# Antibody Fv variants against Bacillus subtilis YqkB

Target, the uncharacterized protein YqkB: MNIHVTDAAKQALQQAFDANPGKKAQLRYDAEGCGCAVSGVPTIWLAEELTGQCEQLETNGIPLYIQSSQKVFFDDQMTIDYNEKAKTLALKSPAEMLSPRMSILVK

Starting Fv (chains H: and L:, each numbered sequentially): VH: QVQLVQSGAEVKKPGASVKVSCKASGYTGINYYVNWMRQAPGQGLEWMGWIFLPDGATTYADKFQGRVTFTLDTSISTAYMELSRLRSDDTAVYYCARHHVLLFYALLYWGQGTLVTVSS VL: DVVMTQSPLSLPVTLGQPASISCRSSQSLLNSNGFNLVHWYLQKPGQSPQLLIYLAEYRDSGVPDRFSGSGSGTDFTLKISRVEAEDVGVYYCMQSFSLPGTFGQGTKLEIK

In silico complex, binder last:
Amino acid sequence: MNIHVTDAAKQALQQAFDANPGKKAQLRYDAEGCGCAVSGVPTIWLAEELTGQCEQLETNGIPLYIQSSQKVFFDDQMTIDYNEKAKTLALKSPAEMLSPRMSILVK
Amino acid sequence: QVQLVQSGAEVKKPGASVKVSCKASGYTGINYYVNWMRQAPGQGLEWMGWIFLPDGATTYADKFQGRVTFTLDTSISTAYMELSRLRSDDTAVYYCARHHVLLFYALLYWGQGTLVTVSS
Amino acid sequence: DVVMTQSPLSLPVTLGQPASISCRSSQSLLNSNGFNLVHWYLQKPGQSPQLLIYLAEYRDSGVPDRFSGSGSGTDFTLKISRVEAEDVGVYYCMQSFSLPGTFGQGTKLEIK
């Protein structure tokens, strides 16, 4: 699984890292609490400890992790972009937008 | 770039079954649901259910439970919908459409539709 | 089942004028992540539906910026700032908050 992070998205992520020293970034499929699989969203979690069995993703210079069991929700190639108008991260595949608004949540 | 091509129109008698195919080409990632909809002549769209490409898990709308079956042949990137015990009010255009697991039924890619006519 | 109610069902419009289509749901479509799970499709004559707007407000790639979506909770609106001849067809809203996914009745847009 390879993730390209655009320059603008790197800047947004770096600002979040700087505000949260010692925390690690994890890409997550964040499902609603009802157990309905149809409503999960991609999210970046910043936390001091990784949860579950995590692996490091192949990126262009951003340290990012994923829980191995959650890889099934994501494409093999993706881009993390930054939406300047909305001031949020976005997640894309080569074929389509996967999330137009991807939050960074501090845990 | 993603294209969904469905099988051709069919004419059936009441009580028969029909099997419609939906073949994907272009970017064929597996993190998708294939949805089936139908549209009776002059009517709106009705969701029939879906199949999850990674594991073949199905959900059927209650109205079709017991009459519809969704299947996959991943070796040829093709999904199938089979509707049994056909009646005249099953006459419709049947569509396949896919959405990425992350996009909440945002049905970005649609097949061209398959007309199924049920006449006695 | 969530009921989606569109208004108007027939929408004659003069070329170059704005158009607005309403969609109301029988329950809130706002999920816990702050997304409204409603999408807008255009079915042009003789064609399959095509996605215009997803999650109430985001334009699909290649959709002209004269199309916009808005609303939250139960009330949603699709707007066309300047109607063109190629915009003719039937517009559907669809909710994806709960199974079964359900569509509005459709709004037929015509040039008068």

Nothing here was measured in an assay; all structures and effects on binding are model predictions.

## CDR-H3 and the strand around target E96

H:H100L+L:Y58F yielded a binder predicted to grip the target far less firmly than the starting Fv, which remained the current lead. H:H100 had hydrogen-bonded to target D75 (target residues carry no prefix), which a leucine side chain cannot do. The pose shifted, and H:Y27 and H:Y32 lost their hydrogen bonds to D75 and E96, respectively. L:F58 kept the tyrosine's contact with P100, so the heavy-chain mutation seemed the likelier cause.

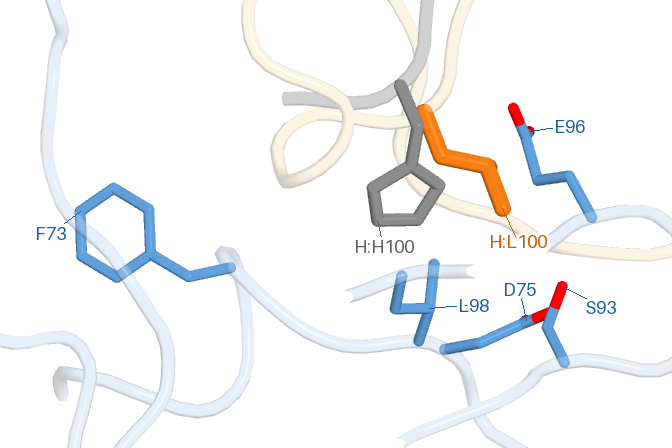
H:H100L beside target F73, D75, S93, E96 and L98, with the old side chain gray, the new one orange and target residues blue. The close-ups each come from a single predicted structure, whose polar contacts are dashed; the description keeps to bonds found in a majority of the models.

Variant H:F104L+H:A106K was predicted to enhance affinity and became the current lead. H:A106 had made no stable contact, whereas lysine formed a salt bridge with E96 and a hydrogen bond to the M97 backbone. H:F104 had lain along V38 through V41, and leucine retained only S39. Charge pairing was a plausible source of the gain, but neither mutation was tested alone.

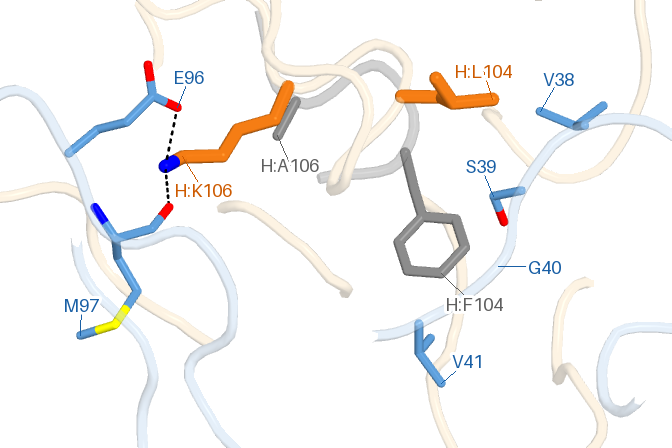
H:F104L+H:A106K with target V38 through V41, E96 and M97.

## CDR-H2, CDR-L1 and the flanks of CDR-H3

With H:P54I+L:N31A, predicted affinity rose, making this the current lead. Isoleucine reached V72 and F73, a hydrophobic helical patch that proline had not engaged. L:N31 had only grazed V41; alanine settled against C34, and neighbouring L:S32 gained a backbone hydrogen bond to that cysteine. Either site could have supplied the improvement.

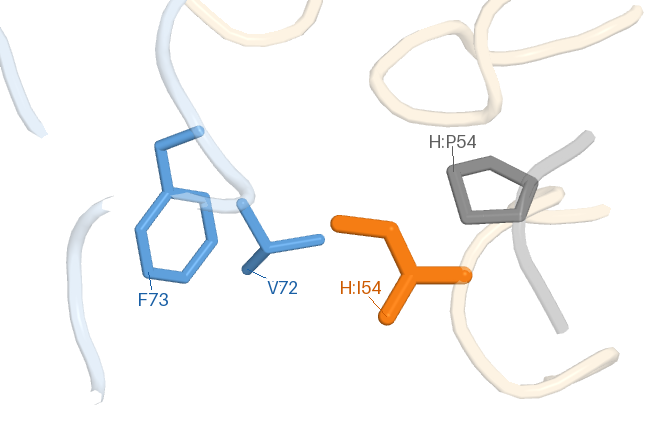
H:P54I with target V72 and F73.

Next came H:L108A+L:N33D, which diminished predicted binding and was dropped. Alanine gave up the leucine's packing against E96. Aspartate kept the asparagine's contacts and added a backbone hydrogen bond to G33, although L:G34 lost its bond to R101. Either loss might have mattered.

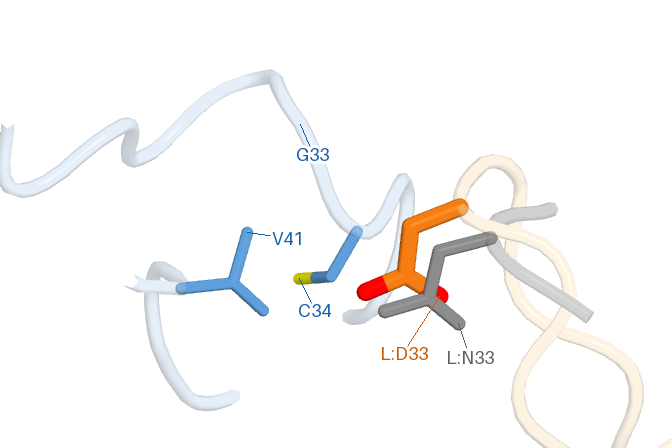
L:N33D with target G33, C34 and V41.

H:L104D+L:S32G gave a binder expected to hold the target slightly less firmly than the current lead, which stayed in place. Aspartate kept V38 but lost S39, putting a charge against a nonpolar side chain. Glycine preserved the main-chain bond to C34 but lacked the serine hydroxyl that had bonded to the C34 and G35 backbone. Both were plausible small costs.

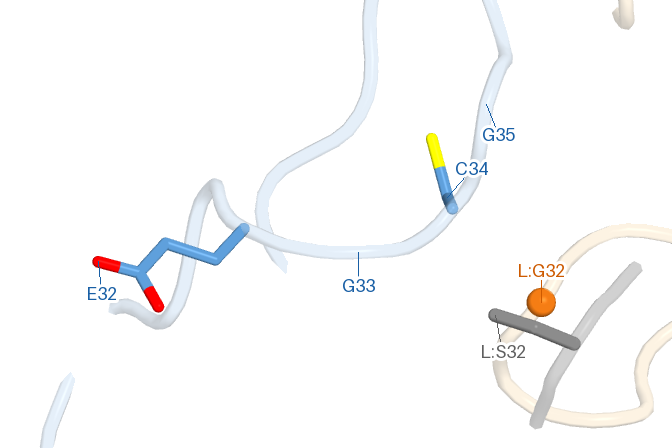
L:S32G beside target E32 through G35.

Variant H:I30W+H:K106H was modelled as roughly affinity-preserving and was not adopted. H:I30 had only brushed V72, and tryptophan found no lasting partner. Histidine lost both lysine interactions, with E96 and M97, while H:H100 picked up packing on E96. The salt bridge therefore looked dispensable, at least in this combination.

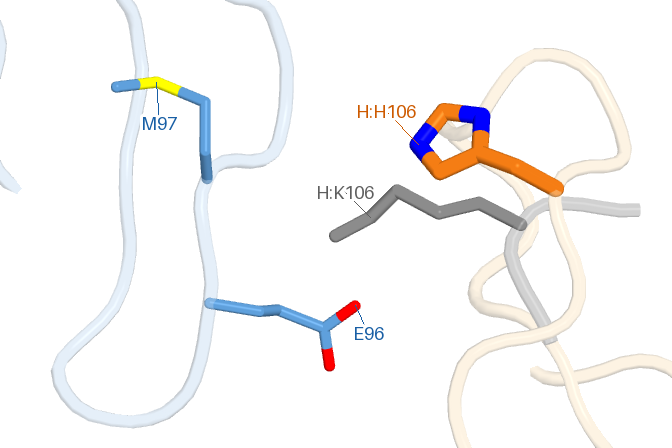
H:K106H with target E96 and M97.

Under L:F35Q+L:F97R, predicted affinity held about steady, leaving the current lead unchanged. Glutamine retained the phenylalanine's contact with R101 but not P100. At L:97, a backbone hydrogen bond with A37 gave way to packing against C36. Neither aromatic ring appeared essential.

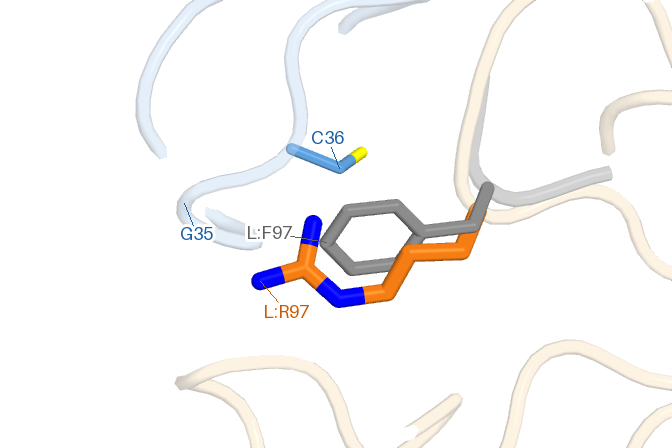
L:F97R with target G35 and C36.

H:I54M+L:G34E left computed binding essentially unaffected and was not carried forward. Methionine touched V72 but no longer F73, perhaps preserving enough hydrophobic contact. Glutamate kept the glycine's hydrogen bond to R101, which ran through the binder's main chain.

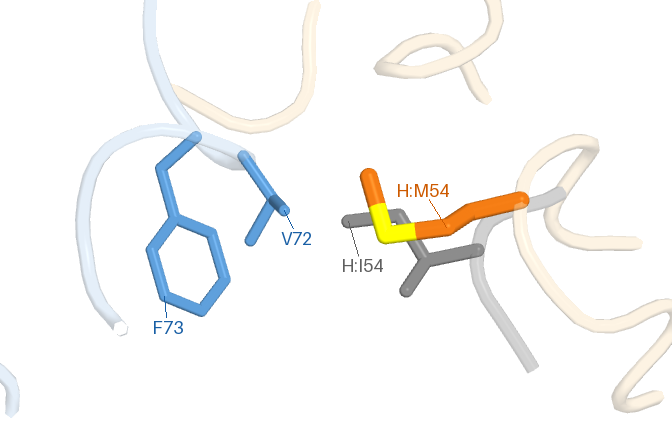
H:I54M with target V72 and F73.

H:I54A+H:K106L produced a binder predicted to grip far less firmly than the current lead, and it was discarded. Alanine scarcely reached V72 and lost F73, while leucine made neither of the lysine's bonds to E96 and M97. Since losing those bonds had been tolerated with histidine, suspicion fell on the shortened H:54 side chain, though leucine itself or the combined loss could also have been responsible.

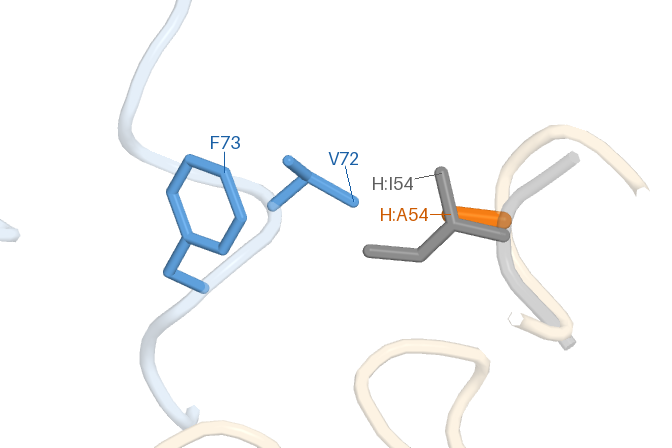
H:I54A with target V72 and F73.

## Around the target's C34 loop

Variant L:S32R+L:N33D was predicted to leave affinity about the same and was not kept. Arginine traded the serine's side-chain bonds for one to the E32 backbone and packing on C34 and G35, with the main-chain bond to C34 intact. Aspartate kept C34 and R101 but lost G33. Its tolerance here suggested that H:L108A had caused the earlier decline, unless arginine was compensating.

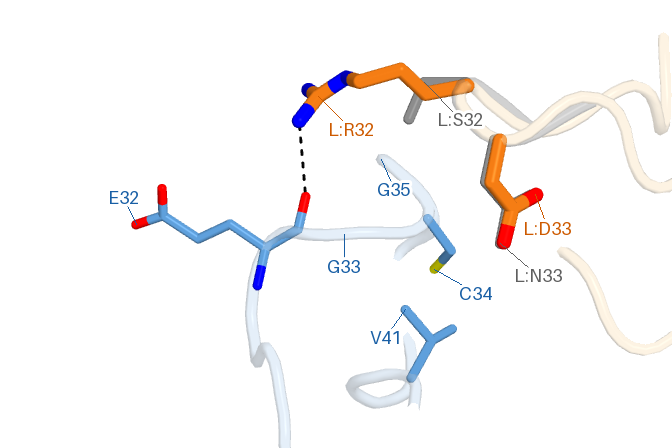
L:S32R+L:N33D with target E32 through G35 and V41.

With H:Y33K+H:L104Y, modelled affinity fell, so the current lead stood. Lysine hydrogen-bonded to S39, where H:Y33 had merely skimmed V38, and the new tyrosine kept V38 while exchanging S39 for C34 and V41. Elsewhere, H:N31 and H:K106 lost their bonds to the F74 and M97 backbone, respectively. The local gains may have come at the expense of the wider fit.

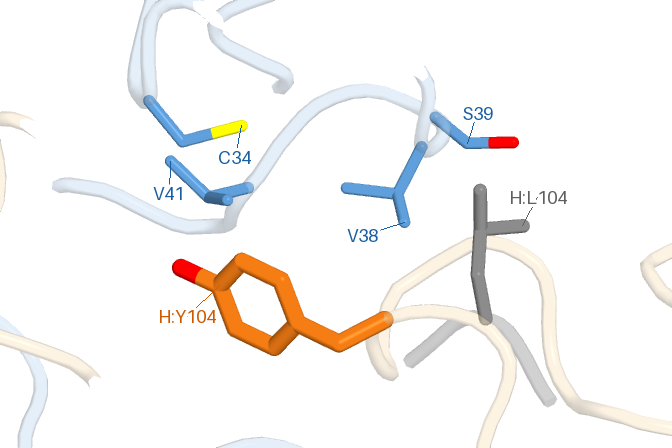
H:L104Y with target C34, V38, S39 and V41.

When H:L53Q+L:L37G was examined, predicted binding hardly changed, and the pair was set aside. Neither residue at H:53 made a persistent target contact. Glycine removed the packing of L:L37 against C36, which suggested that this contact contributed little or was offset by new ones from H:Y27.

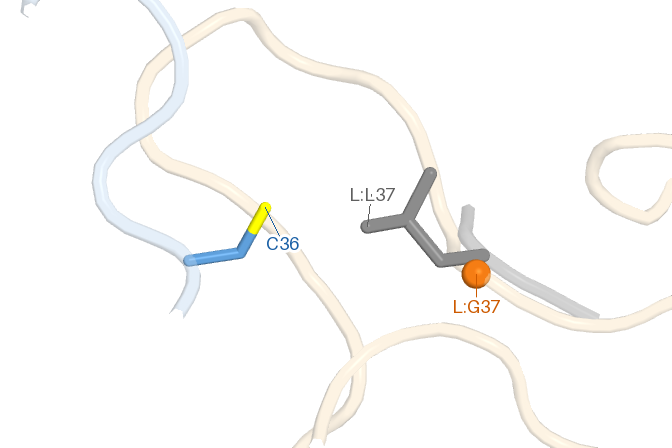
L:L37G with target C36.

## Target L98 to R101 and the CDR-H3 and CDR-L1 tips

H:L103I+L:F35Y yielded a binder expected to grip about as firmly as the current lead, which it did not replace. Isoleucine turned a glancing contact with L98 into steady packing. Tyrosine stayed on P100 and R101 and added hydrogen bonds to S99 and the R101 backbone. Such bonds may only repay the cost of displacing water, and contacts with Y29, C34 and C36 were lost elsewhere.

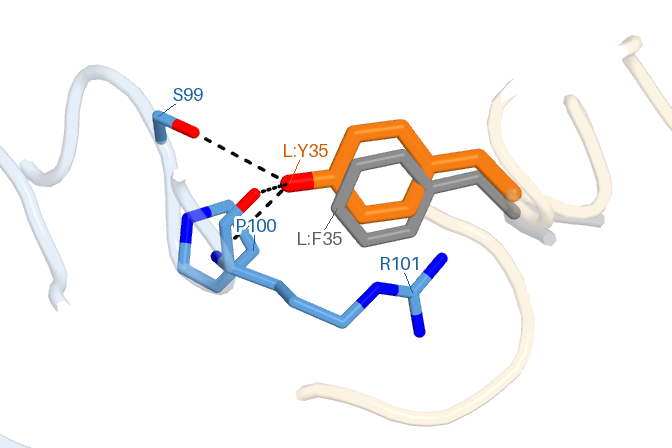
L:F35Y with target S99, P100 and R101.

Variant H:L103T+H:Y105G came out as affinity-enhancing in the predictions and became the current lead. Threonine rested against L98, which leucine had only grazed. H:Y105 had lacked a stable contact and glycine just brushed V38, while H:L104 exchanged S39 for V41. Isoleucine at H:103 had also reached L98 without a net gain, so glycine may have helped by letting the loop settle differently; the contacts alone did not resolve this.

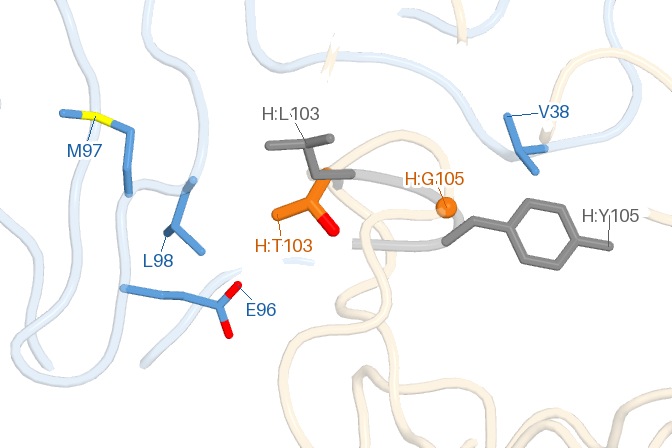
H:L103T+H:Y105G with target V38, E96, M97 and L98.

After H:L104Q+L:S32R, predicted affinity stayed about level, and the current lead was retained. Glutamine kept the leucine's contact with V41 but lost V38. Arginine replaced the serine's side-chain bonds to G33 and C34 with packing on C34, again preserving the main-chain bond.

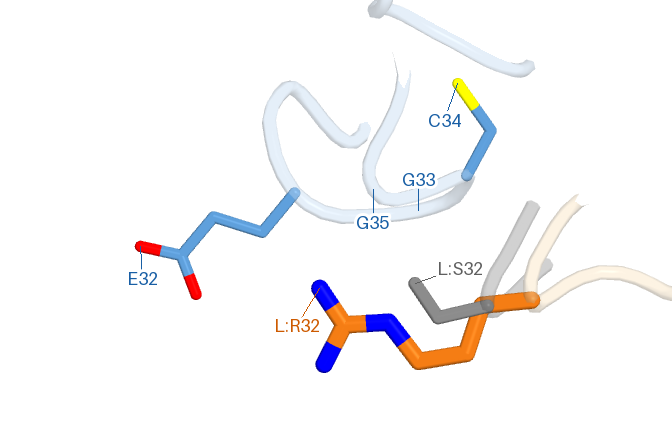
L:S32R beside target E32 through G35.

## The interface as a whole

The best design carried H:P54I+H:L103T+H:F104L+H:Y105G+H:A106K+L:N31A. It was predicted to bind far better than the starting Fv, with a confidently modelled interface.

Its sequence: VH: QVQLVQSGAEVKKPGASVKVSCKASGYTGINYYVNWMRQAPGQGLEWMGWIFLIDGATTYADKFQGRVTFTLDTSISTAYMELSRLRSDDTAVYYCARHHVLTLGKLLYWGQGTLVTVSS VL: DVVMTQSPLSLPVTLGQPASISCRSSQSLLASNGFNLVHWYLQKPGQSPQLLIYLAEYRDSGVPDRFSGSGSGTDFTLKISRVEAEDVGVYYCMQSFSLPGTFGQGTKLEIK

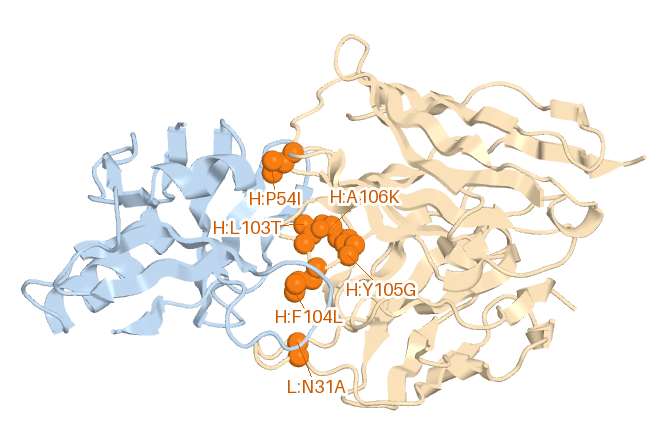
The whole final complex, with the target pale blue, the binder pale orange and side chains that differ from the start as orange spheres.

The predictions favored a CDR-H3 combining hydrophobic packing with specific polar partners. H:L102, never varied, sat against Y29, P42, F74 and L98. Around it, the favored arrangement had histidine at H:100 bonding to D75, leucine at H:108 against E96, and threonine at H:103 together with glycine at H:105. Lysine at H:106 complemented E96, although histidine was tolerated. In CDR-H2, the V72/F73 patch suited a sizeable hydrophobic residue at H:54, either isoleucine or methionine.

The light chain was more permissive. It met the C34 loop through alanine at L:31 and the backbone of L:32, where serine and arginine both served, and it covered P100 with aromatic and aliphatic side chains.

Because every mutation came paired, the cautions remained inferences. The predictions argued most strongly against losing the polar side chain at H:100 and against combining alanine at H:54 with leucine at H:106. They also disfavored variants that trimmed H:108 or put tyrosine or, more mildly, aspartate at H:104, where leucine or glutamine was the safer choice.